# Designing a minibinder for an ABM domain-containing protein

The target is an ABM domain-containing protein from Nitrososphaerota.

Target sequence: MSKPDKTVKKFFVMLFSGKISEAEKILERLKKSLSDEKEKGYYDALYGIYYAYVNDDYESFVYKLWTNQDFRKQRKKLAEEFRKMAESPFTINPSFYRAWSDFLNMLPELPQPHKLSQKESS

Starting binder: MDEAEKYARGVARFFRYFPVSKEMKEKAEELAEIFEETDDEEIKREAIEELQELEEEVIEDFRKPRVKR

Predicted complex (target, then binder):
């Protein structure tokens, strides 16, 4: 678990447990602590995950991680690929990929999203 | 394999998993293939710049609300 993991992990736990107001308060704190230009991409990723979840964006990567078995099976691979992208000298937004790598590495420790009951019909 | 080629392959692979259009996925793959097709450093640099523009576009779209569906 990396340095920002406690506050960021709490954000995800609250979000996926359905405690949206508490997740939003944590996200506002994170916006302030991640406001530097080099860290803004980290916040953008967190906000994007939050927004996709609360607005039921079924096309988002976040939802596909829970609804598509191929994406779930590749979680470790995807986390490694995001870490490598964050370390690339050519990426325009290293902190964005770092956030996604952190999120994917946290997934086994996060609650099952309350909005996404196990749906196997399709 | 140098860092530019690794980045190009990484963007193409990243696009494979993200919900971007089929056209964007194909464009990223074509740009990454340039590193196998030529040794011309200027052409490779231009490919990197195009990949960086695609990357920025996807990241910006990722943070913006999707108003319809």

Every structure and binding effect here is a model prediction, and none is an experimental finding.

## Glu3 to Ala, Phe14 to Leu, Arg63 to Ile, Val67 to Leu

With these replacements, our candidate ranks better than the starting binder. In the binder's first helix, Ala3 still touches target Pro89 and Phe90, while Leu14 keeps target Phe82 and Tyr97 and adds Glu81 and Met85. In the third helix, Ile63 gives up a salt bridge to target Asp44 but also removes a positive charge near target Lys40. Loop residue Leu67 only grazes the target. We cannot apportion the credit, and all four carry forward as our reference, the design to beat.

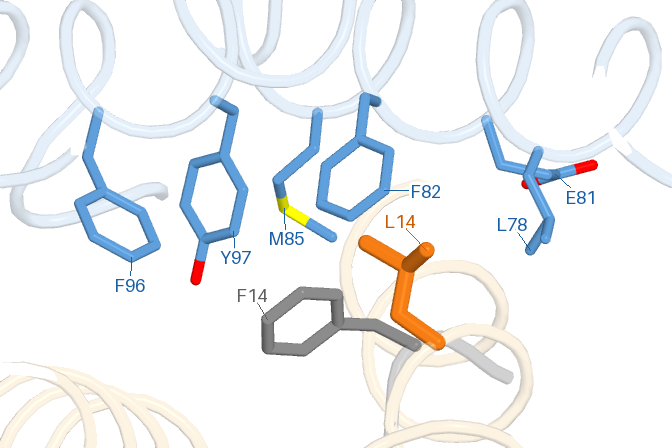
Phe14 to Leu near target Phe82, Met85 and Tyr97, with the old side chain gray, the new orange and target residues blue. Throughout, dashed lines are the polar contacts of just the one model drawn; only those that persist from model to model count as bonds in the text.

## Glu56 to His, Ile59 to Phe, Arg66 to Met

This candidate ranks worse than the reference. In the third helix, His56 keeps target Ile92 and Phe59 touches more of the target, but binder Phe62 loses target Trp100. Met66, in the tail, cannot form arginine's salt bridge to target Asp57. Those losses may outweigh the added packing.

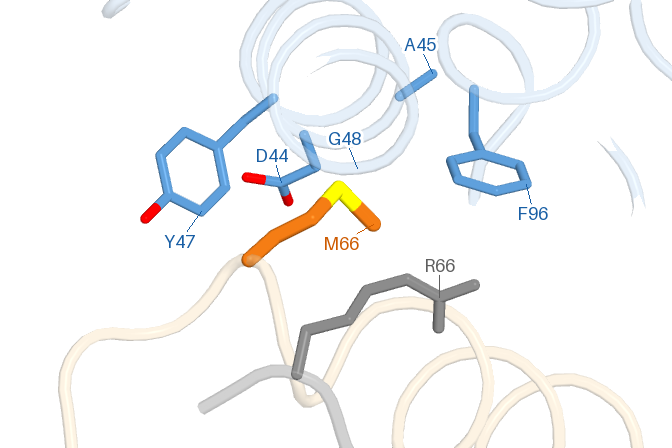
Arg66 to Met near target Asp44 and Tyr47, with the old binder laid onto the new pose.

## Ala3 to Lys, Tyr7 to Asp, Pro65 to Arg, Arg66 to Met

The set is predicted to be strongly deleterious. The model cannot place this binder reliably, so we have no new contacts to read. Charges at positions 3 and 7, which previously lay against target Phe90, may suit that nonpolar surface poorly.

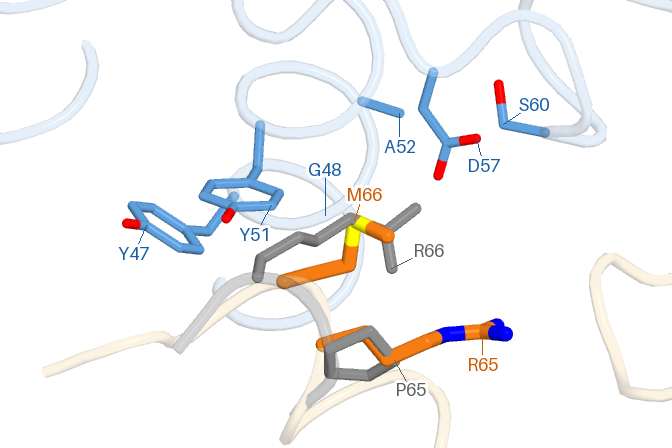
Pro65 to Arg and Arg66 to Met, with target Tyr47, Tyr51 and Asp57.

## Tyr17 to Lys, Phe18 to Leu, Lys64 to Phe

Here the candidate is superior by the score and becomes the reference. Lys17, ending the first helix, keeps target Leu78 but loses tyrosine's aromatic contacts and hydrogen bond to target Gln74. Next door, Leu18 moves from target Phe82 to Phe61, which binder Pro19 now also touches. In the tail, Phe64 meets target Tyr47, where lysine had no steady partner. This new nonpolar packing plausibly repays the losses.

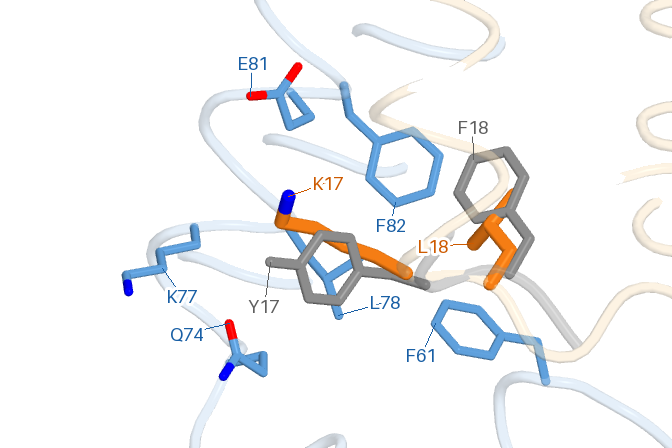
Tyr17 to Lys and Phe18 to Leu near target Phe61, Leu78 and Phe82, with the old binder laid onto the new pose.

## Ala4 to Met, Gly10 to Ala, Arg13 to His, Leu18 to Asn

This combination ranks far lower. Met4 keeps target Phe90, and Ala10 settles against target Met85. However, His13 loses the first helix's salt bridge to target Glu81, polar Asn18 only brushes target Phe61, and binder Pro19 leaves that ring. Either weakened patch could be responsible.

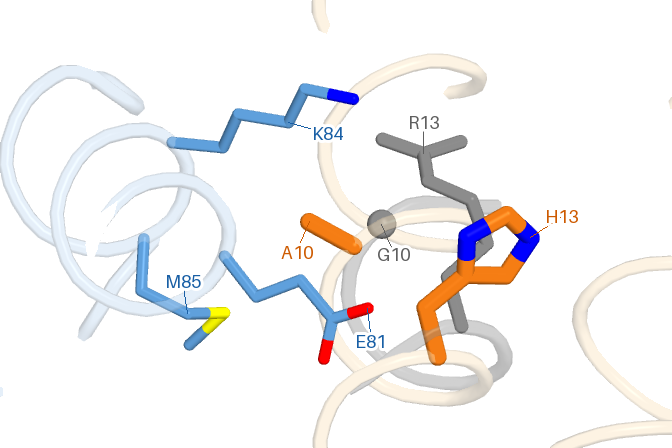
Arg13 to His and Gly10 to Ala, with target Glu81, Lys84 and Met85.

## Tyr7 to Met, Leu14 to Met

The two methionines are predicted to be deleterious. Met14 adds target Met85 and Tyr97 to leucine's contact with Phe82. But where binder Tyr7 spans target Met85, Phe90 and Thr91, Met7 keeps only Phe90. A flexible chain may cover this patch less well than a broad ring.

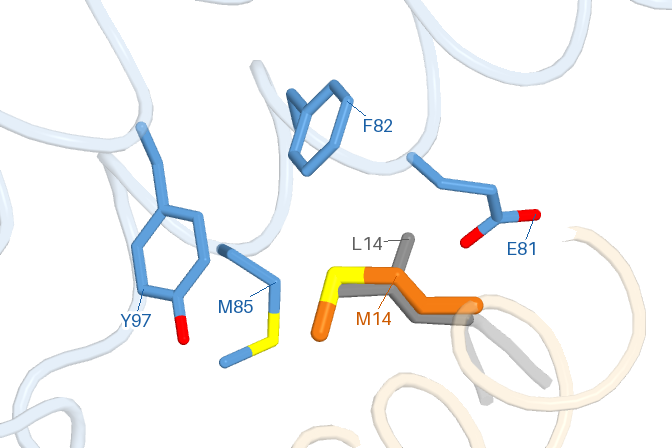
Leu14 to Met, with target Phe82, Met85 and Tyr97.

## Tyr7 to Thr, Ile59 to Gly, Lys68 to Val

By the score, this candidate is far inferior. Thr7 hydrogen-bonds to target Ser88 but loses Met85 and Thr91. Gly59 gives up nearly all of isoleucine's packing on target Ile92, Asn93, Phe96 and Tyr97, and may also loosen its own helix. Binder Glu55 loses its hydrogen bond to target Tyr97. Neither residue at position 68 makes steady contact.

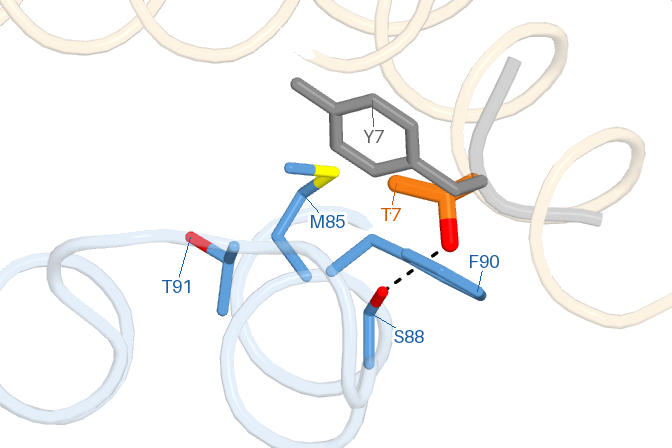
Tyr7 to Thr, with target Met85, Ser88, Phe90 and Thr91.

## Tyr7 to Ser, Pro19 to Val, Ile59 to Leu

These replacements rank far worse. Leu59 preserves isoleucine's partners, which directs our suspicion elsewhere. Ser7 bonds to target Ser88 but no longer covers Met85 or Thr91. Val19 loses the loop proline's contacts with target Phe61, Lys64 and Phe71, and binder Arg13 loses its salt bridge.

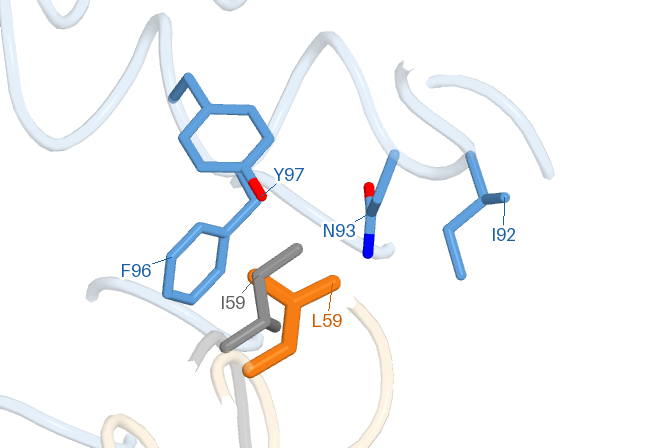
Ile59 to Leu, with target Ile92, Asn93, Phe96 and Tyr97.

## Tyr7 to Glu, Pro19 to Ala

We get a candidate that ranks far lower. Glu7 retains none of tyrosine's packing and only hydrogen-bonds to target Ser88. Ala19 has no steady partner, and binder Arg13 again loses its bridge to target Glu81. The bond to Ser88 appears unable to offset so much lost contact.

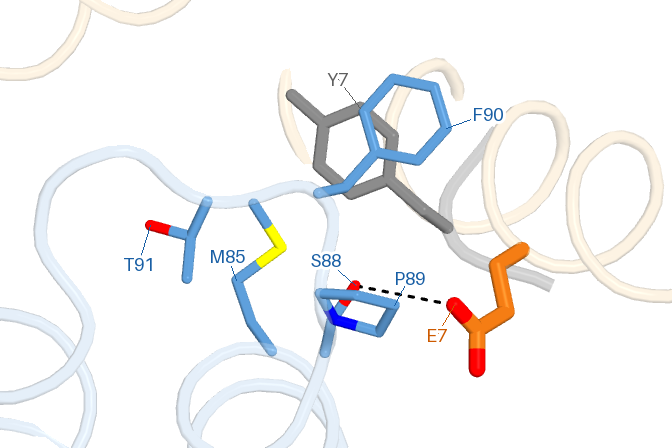
Tyr7 to Glu, with target Met85, Ser88 and Phe90.

## Ala4 to Val, Leu14 to Trp, Glu55 to Leu

The predicted effect is strongly deleterious, and no dependable binding arrangement emerges. In the reference, Glu55 reaches from the third helix to hydrogen-bond with target Thr91, Tyr97 and the backbone of Ile92. A leucine side chain cannot do that. Bulky Trp14 might also crowd target Phe82, though we cannot separate these effects.

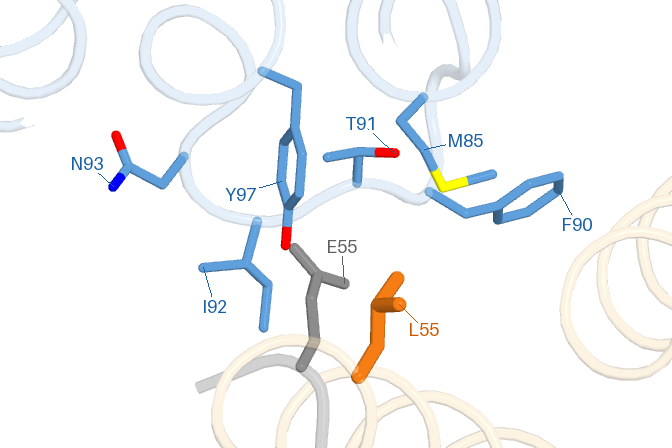
Glu55 to Leu, with target Thr91, Ile92 and Tyr97.

## Tyr7 to Gly, Leu14 to Val, Pro19 to Glu, Phe62 to Met

This candidate ranks far worse, with its position on the target uncertain. It removes the Tyr7 ring, shortens residue 14 and puts a charge where proline met aromatic residues. It also gives up the Phe62 ring, which rests on target Phe61, Phe96 and Trp100. Several packing sites probably suffer together.

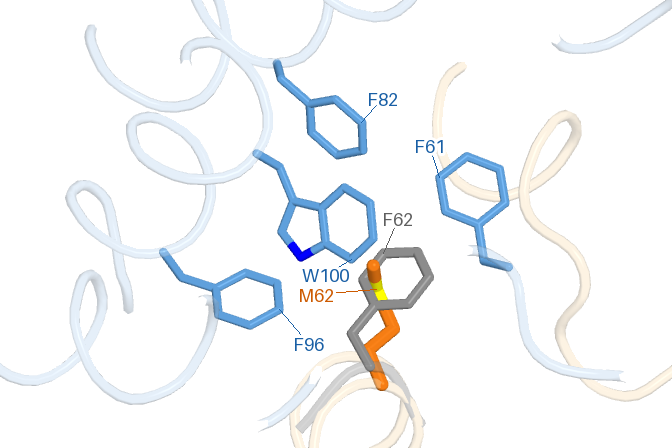
Phe62 to Met, with target Phe61, Phe96 and Trp100.

## Ala4 to Leu, Glu55 to Gln, Ile59 to Met

The result is inferior by the score. Leu4 and Met59 keep their predecessors' partners. Gln55 still bonds to the backbone of target Ile92, but loses the hydrogen bonds to Thr91 and Tyr97. This suggests that a neutral amide substitutes incompletely for the carboxylate, despite its similar shape.

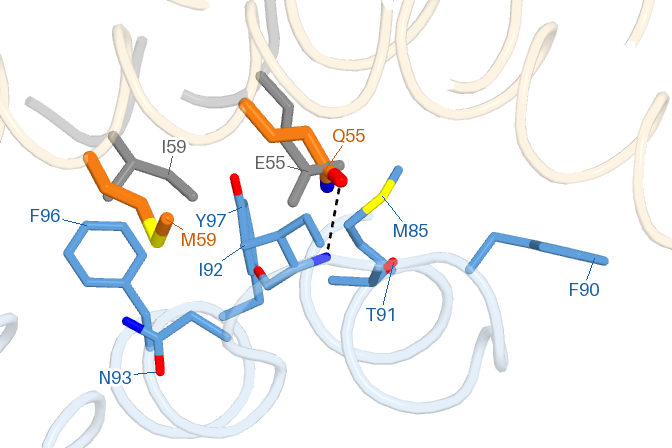
Glu55 to Gln and Ile59 to Met, with target Thr91, Ile92, Phe96 and Tyr97.

## Gln52 to Glu, Glu55 to Arg, Ile63 to Val

Together, these third-helix replacements rank far lower. Glu52 lacks glutamine's hydrogen donor and loses the bond to the backbone of target Phe90. Arg55 makes none of glutamate's hydrogen bonds. The binder shifts, with Val63 meeting target Gly48 and Ala52 instead of Asp44 and Phe96. The missing bonds may be what holds the reference in position.

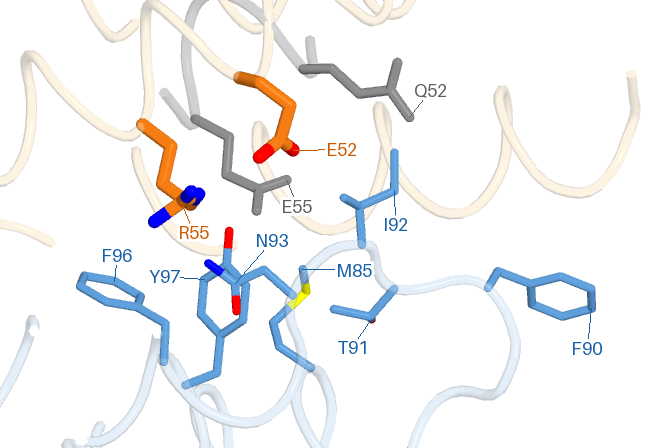
Glu55 to Arg and Gln52 to Glu, with target Phe90, Thr91, Ile92 and Tyr97.

## Lys17 to Met, Arg45 to Ala

This pair is predicted to be beneficial, giving us a new reference. Met17 keeps target Leu78 and adds Gln74 and Lys77, plausibly because an uncharged chain lies more comfortably beside that lysine. Position 45, in the third helix, makes no steady contact either way, although an indirect contribution remains possible.

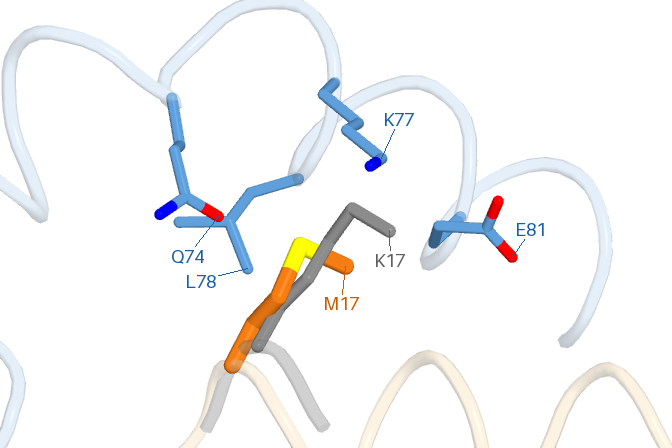
Lys17 to Met, with target Gln74, Lys77 and Leu78.

## Leu14 to Pro, Leu18 to Ser, Lys68 to Arg

Against that reference, the candidate ranks worse. Pro14 touches more target residues than leucine, but proline can distort a helix. Small, polar Ser18 loses target Phe61, and binder Met17 slips off target Lys77 and Leu78. Position 68 still has no steady partner. The loss of neighboring nonpolar contacts is a plausible cause.

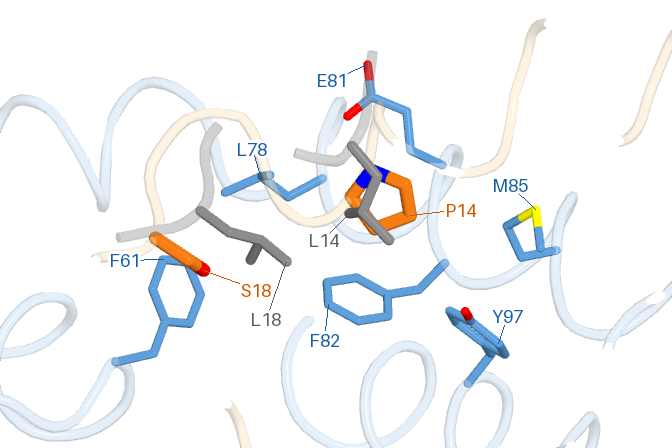
Leu14 to Pro and Leu18 to Ser, with target Phe61, Leu78 and Phe82.

## Ile59 to Val, Phe62 to Asn

The prediction for these replacements is deleterious. Shorter Val59 keeps target Phe96 and Tyr97 but loses Ile92 and Asn93. Asn62 leaves target Phe61 and Trp100 and scarcely reaches Phe96, suggesting that a small polar group fills this aromatic site poorly. Binder Tyr7 and Glu55 also lose packing and a hydrogen bond, respectively, with target Thr91.

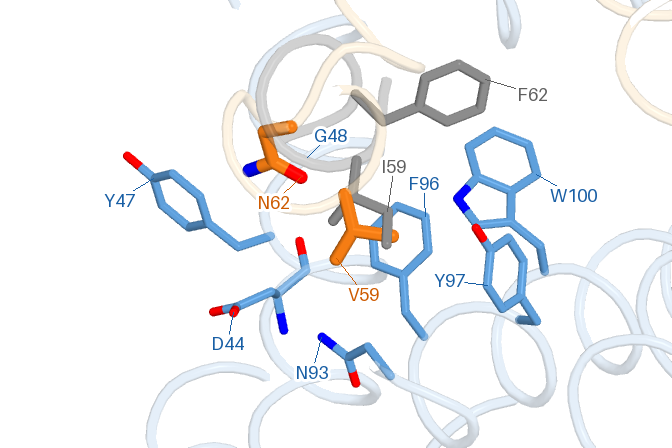
Ile59 to Val and Phe62 to Asn, with target Phe96, Tyr97 and Trp100.

## What this target wants from a binder

Our best design ranks far better than the start and has a confidently predicted interface. It carries Ala3, Leu14, Met17, Leu18, Ala45, Ile63, Phe64 and Leu67.

Final binder: MDAAEKYARGVARLFRMLPVSKEMKEKAEELAEIFEETDDEEIKAEAIEELQELEEEVIEDFIFPRLKR

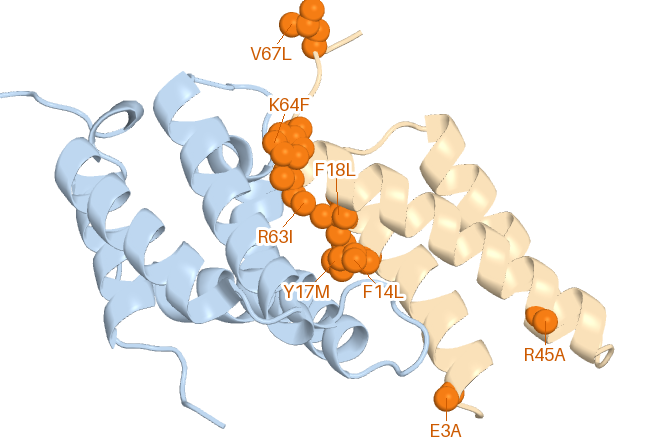
The final complex, with the target pale blue, the binder pale orange and side chains that differ from the start as orange spheres.

Replacements always came in groups, so our conclusions about single positions are inferences. Along the binder's first helix and following loop, the predictions favor alanines at 3 and 4 and a broad Tyr7 ring against target Phe90, with Arg13 pairing with target Glu81. They favor nonpolar Leu14, Met17, Leu18 and Pro19 over target Phe82, Leu78 and Phe61.

On the third helix, they favor donor-bearing Gln52 and acidic Glu55, hydrogen-bonded to the target's loop around Thr91 and, for Glu55, to Tyr97. Hydrophobic Ile59, Phe62 and Ile63 cover target Phe96 and its surroundings, while Phe64 in the tail meets target Tyr47.

The predictions argue against small or charged residues at 7, polar ones at 18 and 62, shrinking Ile59, and giving up Pro19 or the Glu55 carboxylate. Extra contacts elsewhere do not reliably make up for those losses.